A nanobody against an RNA-binding protein from an Eisenbacteria bacterium

The target is an RNA-binding protein from an Eisenbacteria bacterium, or possibly one domain of it.

Target sequence: MRLDLVLNHLCVFKTRSQAGKACDGGRVWVNGEAARASRPVHVGDVIRFRDSLARFEEEIEVLEVPSGPVPKSRAREMFRVLERRRIENPWDE

Starting nanobody: QVQLVESGGGLVQAGGSLRLSCAASGFSISGTNAHWYRQAPGKEREWVAAIARSGGGTHYADSVKGRFTISRDNAKNTVYLQMNSLKPEDTAVYYCNVNVASPGKPAKTYWGQGTQVTVSA

The two are predicted to dock like this:
Amino acid sequence: MRLDLVLNHLCVFKTRSQAGKACDGGRVWVNGEAARASRPVHVGDVIRFRDSLARFEEEIEVLEVPSGPVPKSRAREMFRVLERRRIENPWDE
Amino acid sequence: QVQLVESGGGLVQAGGSLRLSCAASGFSISGTNAHWYRQAPGKEREWVAAIARSGGGTHYADSVKGRFTISRDNAKNTVYLQMNSLKPEDTAVYYCNVNVASPGKPAKTYWGQGTQVTVSA
């Protein structure tokens, strides 16, 4: 399933369009590589992403890939948060 | 010091078999997520198989399901890809990827250099 759809179905982004814009804006990485919205996602992928305000960066491990929309409580079971950190200077990561 | 090294590629006729190895050094493969990818000439890199950590199972691309088997040997610190019933369209450079994921720490992601698999008709 495409990265933009997975991010939306896992409730990481509210809309697929927001997820797609994050990918196109270079704010999403999969397994250490910048990723396009069309990138297929698989179990065991590590996804790192920044919110639209670039205030926070979050890293998740994919435990299950959704086949379609799921309730938020179910979505929380399909990934594991590894780290969430505040971005104070985007130049010095 | 820290690396993944793929091996076991080569030239094989259609219908044949190969076993690829992905040996890790400088870190433990136990409790990690591992993937095999492949890239054929002129094509984008595609996912082939995954072995998830902690009983998350094995997963395969439709094009290889039933023919390929991913496995892990923690004692040898190695991930394997057993490839049976090989077809010319399986010809590619095969890469292994390992994600070390622990809550509260940044993930560490490793990629190997690749091993060539060539399947002749």

The starting design sits across several target strands and loops. Its third binding loop, CDR3, touches target Asn31, Gly44, Val46 and Glu61 and makes backbone hydrogen bonds to Glu59, Arg80 and Leu82. CDR1 and CDR2 cover target Val43, Gly44 and Glu61, while the framework rests against target His42, hydrogen-bonds to Arg39 and forms salt bridges with Glu33 and Arg36.

All structures and effects on binding here are computed, not measured. Numbering runs sequentially along each chain rather than by an antibody scheme. Each mutant is made from the incumbent, the best nanobody so far.

1. As a result of Ser102 to Glu and Pro103 to Glu in CDR3, predicted affinity increases. Position 102 only grazes target Arg80 and Leu82 before and after. Pro103 rests on target Arg80, whereas Glu103 lies loosely beside Arg80, Val81 and Leu82. Negative charge near the arginine may help, although no salt bridge appears and this mutant cannot apportion the credit. Both edits are carried forward.

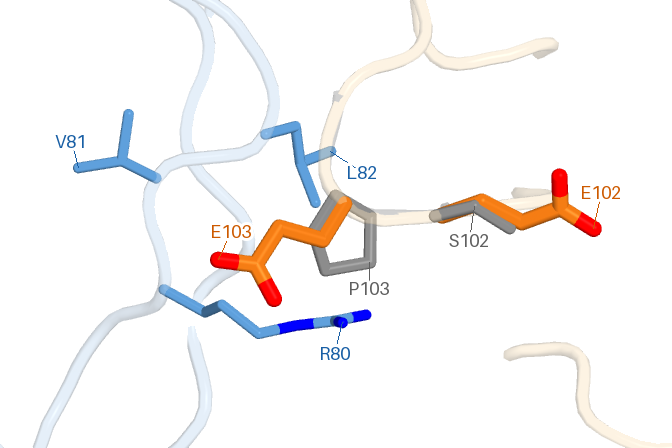
Ser102 to Glu and Pro103 to Glu, with old side chains gray, new ones orange, and target Arg80, Val81 and Leu82 blue. Only one of the repeated predictions is pictured each time, with dashes for its possible hydrogen bonds; the text goes by what most predictions agree on, which may be fewer bonds.

2. Ala107 to Arg in CDR3 versus the incumbent: a large predicted advantage to the incumbent. Ala107 sits against target Val46 and hydrogen-bonds through its backbone to target Glu59. The mutant cannot be placed reliably, which suggests that a long, charged side chain is incompatible with this close approach.

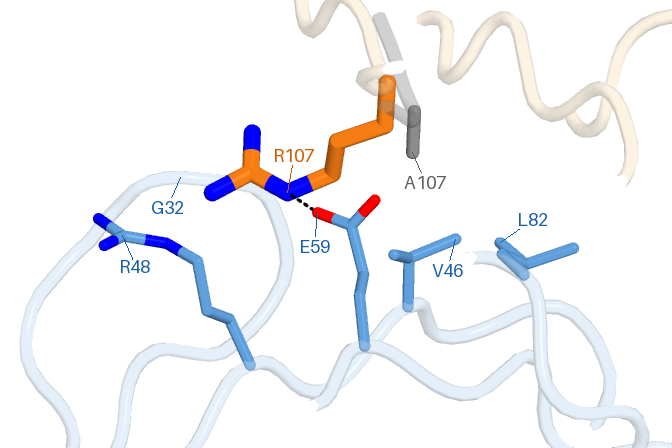
Ala107 to Arg, with target Val46, Arg48 and Glu59.

3. The binder with Lys105 to Arg in CDR3 roughly matches the incumbent in predicted binding. Either residue merely brushes target Glu59, Leu82 and Glu83, so exchanging one positive group for another probably changes little. Lys105 stays.

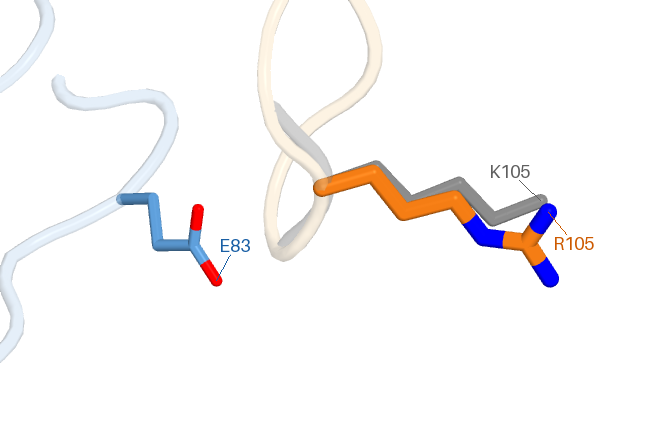
Lys105 to Arg, with target Glu83.

4. With His35 to Leu in CDR1 and Asn99 to Phe in CDR3, computed affinity falls sharply. In the incumbent, His35 lies against target Gly44 and hydrogen-bonds to the Val43 backbone. Binder Asn99 bonds to target Asn31 and the Gly44 backbone while touching Val46. The mutant has no dependable binding arrangement. Neither hydrophobic side chain can supply those bonds, a plausible cause, but their effects cannot be separated.

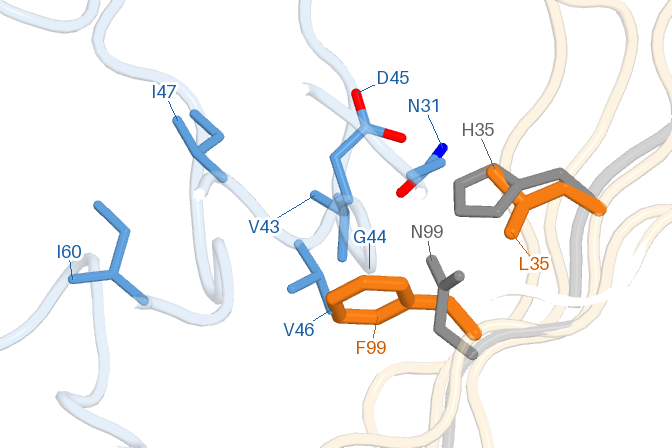
His35 to Leu and Asn99 to Phe, laid onto the incumbent's pose beside target Asn31, Val43, Gly44 and Val46.

5. Gly104 to Val in CDR3 versus the incumbent: the prediction strongly favors the incumbent. Gly104 makes a backbone-to-backbone hydrogen bond with target Leu82; valine loses it and only skims Glu83. Binder Tyr37 also loses its bond to target Arg39, and binder Ala101 its contact with target Glu61, though binder Arg53 now meets target Arg80. Glycine may permit a loop shape that branched valine resists.

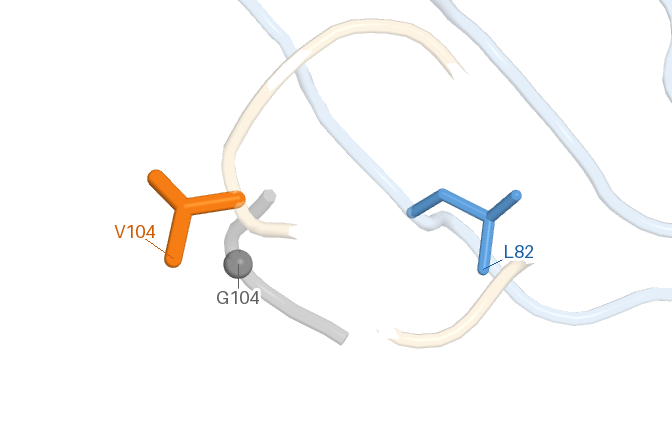
Gly104 to Val, with target Leu82.

6. The binder with Asn33 to Lys in CDR1 and Asn99 to Tyr in CDR3 is predicted to fall far short of the incumbent. Asn33 lies on target Gly44 and hydrogen-bonds to Glu61, while binder Asn99 links target Asn31 and Gly44. No trustworthy placement emerges for the mutant. The larger side chains may not fit where compact amides do, and either edit could be responsible.

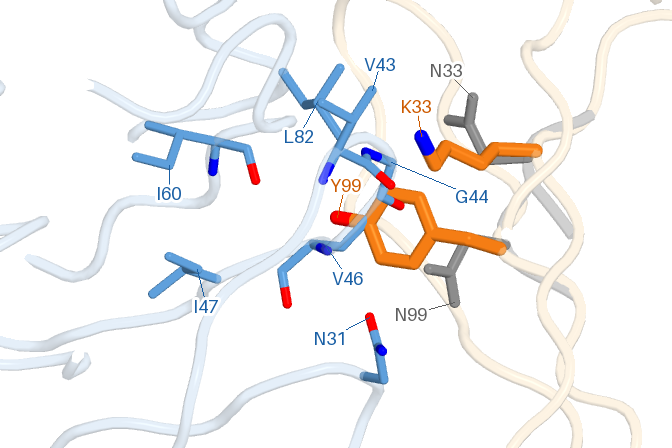
Asn33 to Lys and Asn99 to Tyr, laid onto the incumbent's pose beside target Asn31, Val43, Gly44 and Val46.

7. As a result of His59 to Asn in CDR2, modelled affinity decreases. The histidine ring leans on target Val43, which the smaller asparagine scarcely reaches. A new backbone hydrogen bond between binder Lys105 and target Leu82 apparently fails to make up for the lost packing. His59 stays.

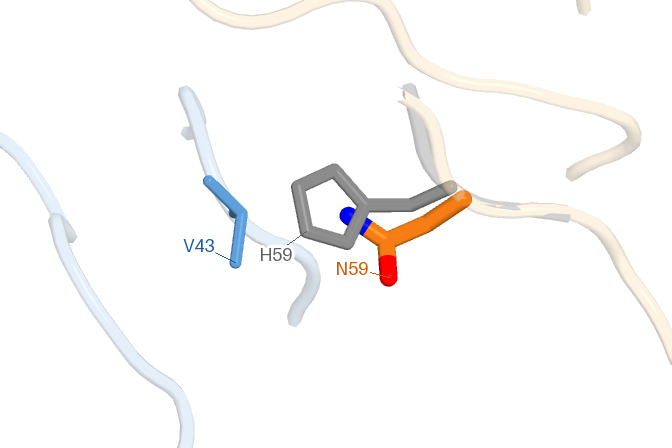
His59 to Asn, with target Val43.

8. Asn99 to Asp in CDR3 versus the incumbent: a wide predicted margin for the incumbent. The mutant cannot be positioned with confidence, although its side chain is almost unchanged in shape. Aspartate adds a charge and lacks the amide's hydrogen-bond donor, so the bonds to target Asn31 and the Gly44 backbone probably depend on a neutral amide. That reading also fits the mutants carrying Phe or Tyr here.

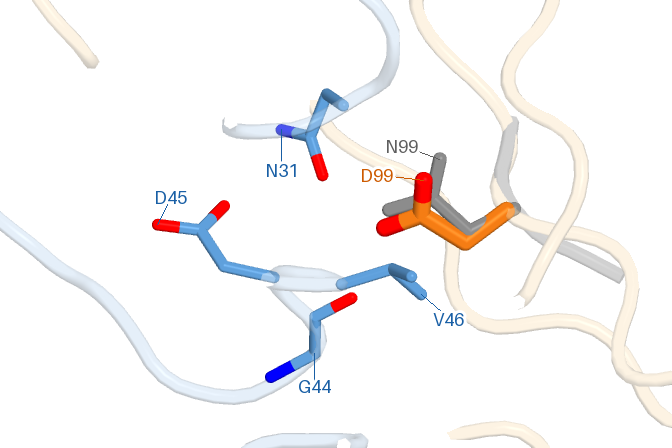
Asn99 to Asp, laid onto the incumbent's pose beside target Asn31, Gly44, Asp45 and Val46.

9. The binder with Ala52 to Val in CDR2 and Asn97 to Ser in CDR3 is expected to underperform the incumbent. Val52 makes firmer contact with target Val43, but Ser97 gives up a light touch on target Asn31. Binder Asn33 gains a bond to the target Gly44 backbone, while hydrogen bonds to target Val43 and Arg39 disappear, as does binder Arg53's packing against target Glu61. Either edit might unsettle the fit.

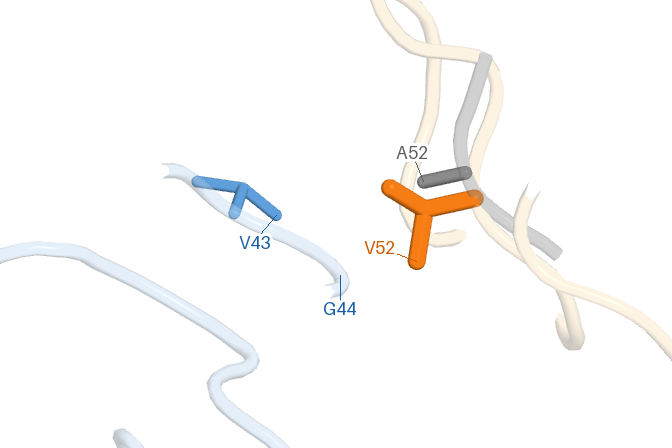
Ala52 to Val, with target Val43 and Gly44.

10. Following Ala101 to Tyr in CDR3, predicted affinity drops. Alanine contacts target Glu61 and Leu82; tyrosine keeps both, reaches Val46 and hydrogen-bonds to the Gly44 backbone. However, its own backbone bond to target Arg80 goes, as do the bonds from binder His35 and Gly104 and the packing of binder Arg53. Accommodating the ring and its hydroxyl seems to cost more than it returns here.

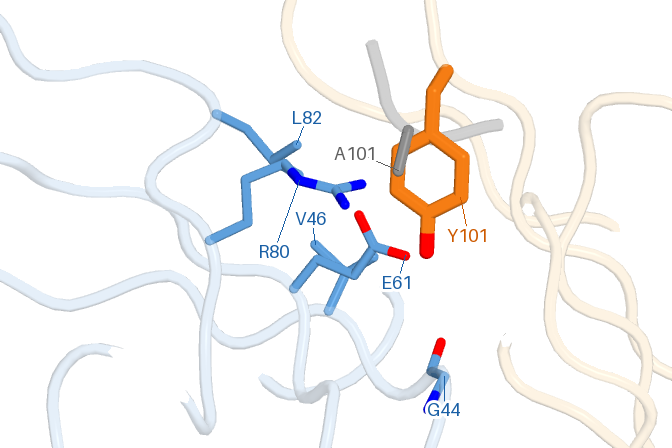
Ala101 to Tyr, with target Gly44, Val46, Glu61, Arg80 and Leu82.

11. Asn97 to Leu in CDR3 versus the incumbent: predicted advantage to the mutant. Leucine settles against target Asn31, which the asparagine hardly reaches. Even a polar residue offers surface to pack against, and the closer fit appears to outweigh the loss of binder His35's bond to target Val43 and binder Ala101's contacts with target Glu61 and Arg80. Leu97 is carried forward.

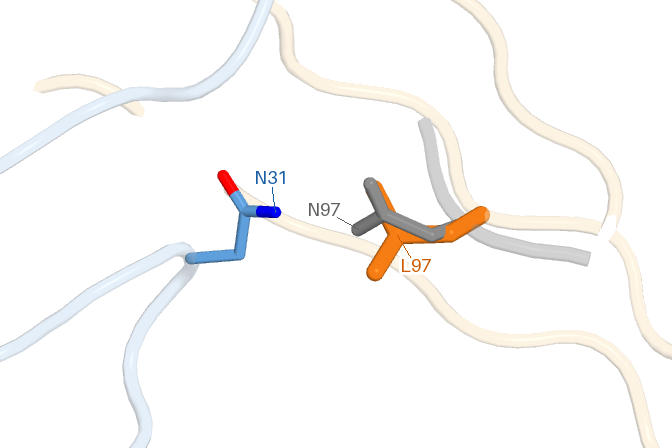
Asn97 to Leu, with target Asn31.

12. The binder with Glu102 to Ser, a reversion in CDR3, about equals the incumbent in computed binding. Both residues only graze target Leu82. The gain in the first mutant therefore probably owes more to replacing binder Pro103 with Glu. The incumbent keeps Glu102.

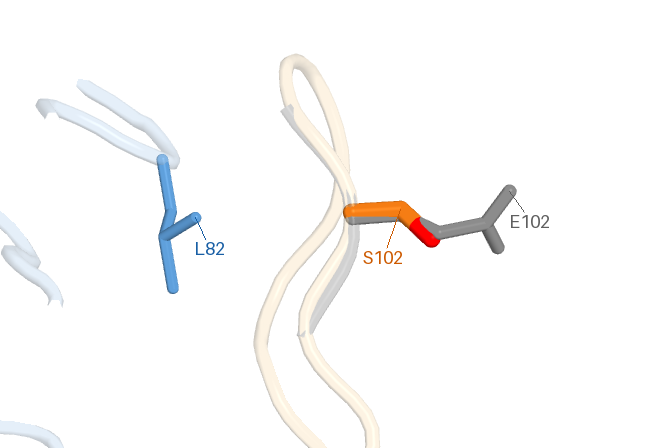
Glu102 to Ser, with target Leu82.

13. As a result of Leu97 to Phe in CDR3, expected affinity decreases. Both side chains lie against target Asn31, so the contacts do not explain the difference. A rigid, larger ring may suit the space less well than leucine, which stays.

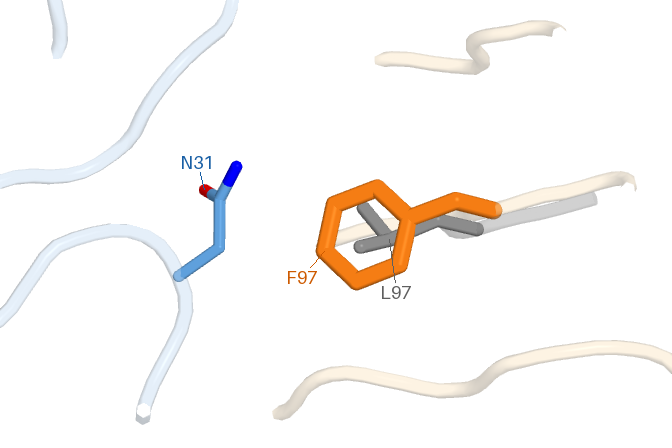
Leu97 to Phe, with target Asn31.

14. Asn33 to Met in CDR1 versus the incumbent: the incumbent leads by far in predicted binding. Methionine spreads over target Val43, Gly44 and Glu61 but loses asparagine's hydrogen bond to Glu61. Binder Tyr37's bond to target Arg39 and binder Arg53's packing against target Glu61 also go. A compact polar partner seems worth more here than broader nonpolar contact.

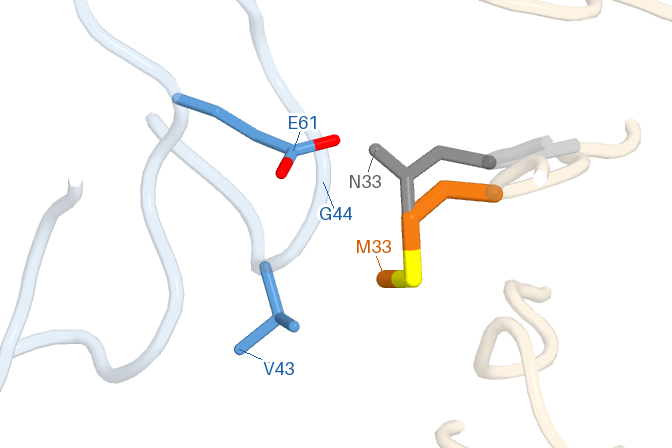
Asn33 to Met, with target Val43, Gly44 and Glu61.

15. The binder with Arg53 to Ala in CDR2 is predicted to bind about as well as the incumbent. Arginine packs and forms a salt bridge with target Glu61, but also lies near the positive target Arg80. Alanine scarcely reaches Glu61 and removes attraction and repulsion together, so the two may cancel. Arg53 stays.

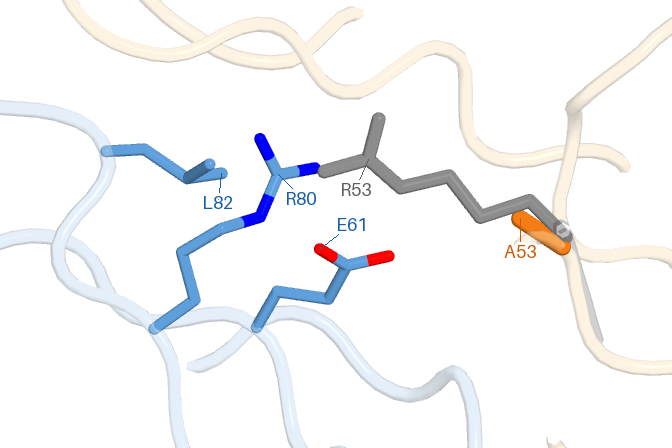
Arg53 to Ala, with target Glu61, Arg80 and Leu82.

16. With Ala50 to Leu in CDR2, modelled affinity falls steeply. Alanine lightly touches target Val43, and leucine presses against it. No lost contact accounts for the result; the extra bulk may crowd the interface or neighboring binder residues. Ala50 stays.

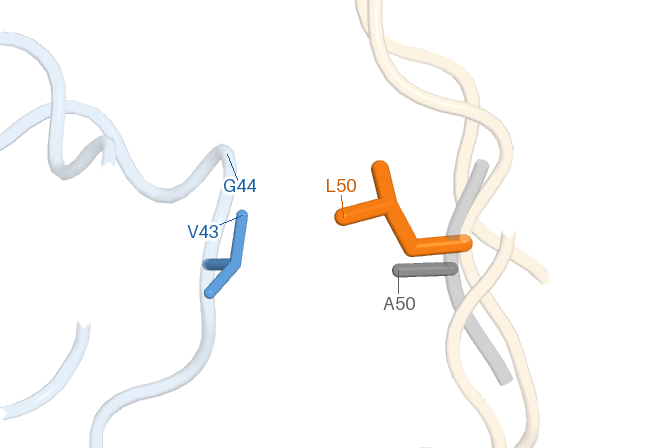
Ala50 to Leu, with target Val43 and Gly44.

17. Ala101 to Phe in CDR3 versus the incumbent: the predicted advantage goes to the mutant. Alanine now packs only against target Leu82, whereas the ring spans Val46, Glu61 and Leu82. Binder Asn33 gains a bond to the target Gly44 backbone, although binder Gly104's bond and Arg53's packing are lost. Tyrosine covers the same patch, so its hydroxyl may be the liability, but that comparison is imperfect because the tyrosine mutant lacks Leu97. Phe101 is carried forward.

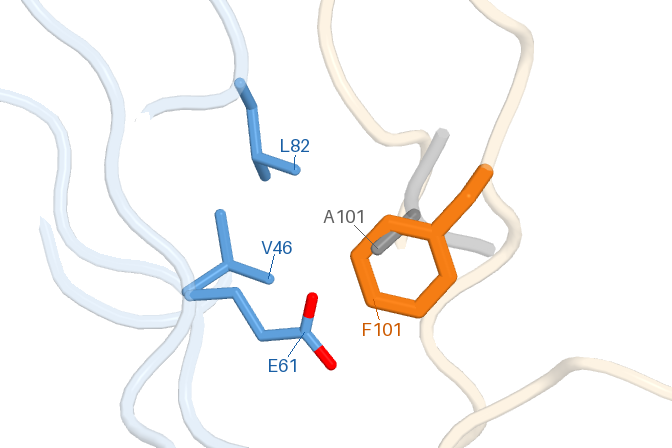
Ala101 to Phe, with target Val46, Glu61 and Leu82.

18. The binder with Ala107 to Leu in CDR3 trails the incumbent in predicted binding. Leucine keeps contact with target Val46 and reaches Asn31, but the backbone bond to target Glu59 disappears and binder Pro106 no longer rests on target Glu83. As with arginine, bulk probably displaces this stretch of the loop. Ala107 stays.

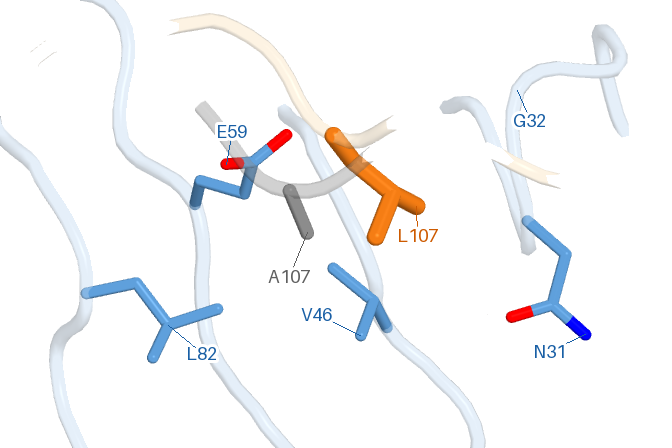
Ala107 to Leu, with target Asn31, Val46 and Glu59.

The best design carries Asn97 to Leu, Ala101 to Phe, Ser102 to Glu and Pro103 to Glu, all in CDR3. Its interface is modelled with confidence, and it is predicted to bind far better than the start.

Final sequence: QVQLVESGGGLVQAGGSLRLSCAASGFSISGTNAHWYRQAPGKEREWVAAIARSGGGTHYADSVKGRFTISRDNAKNTVYLQMNSLKPEDTAVYYCLVNVFEEGKPAKTYWGQGTQVTVSA

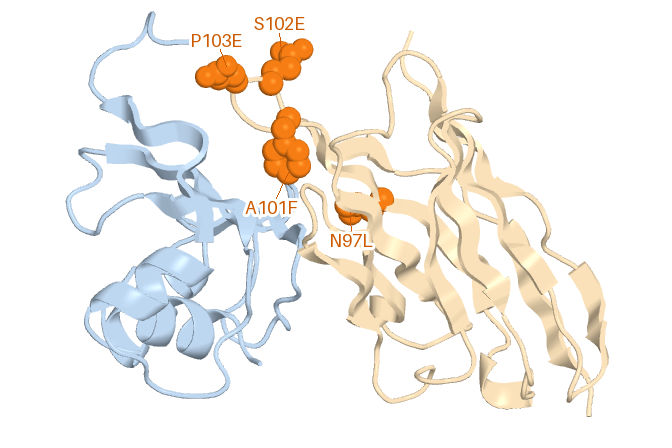
The final complex, with the target pale blue, the binder pale orange and side chains that differ from the start as orange spheres.

Against this target, the predictions favor a compact polar center flanked by well-fitted hydrophobic side chains. Binder Asn33, His35 and Asn99 hydrogen-bond to the target Gly44 backbone, and the asparagines also engage target Glu61 and Asn31. Around them, the preferred binder residues are leucine at 97 against target Asn31, phenylalanine at 101 across target Val46, Glu61 and Leu82, and histidine at 59 on target Val43. Glutamate appears preferable to proline at binder position 103, while 53, 102 and 105 tolerate the replacements tried. The framework salt bridges persist but are untested.

The predictions disfavor replacing binder Asn33 or Asn99, enlarging Ala50, Gly104 or Ala107, and placing phenylalanine at 97 or, in the setting tried, tyrosine at 101. Added contact alone is a poor guide, since several mutants touch more of the target yet are predicted to bind less well.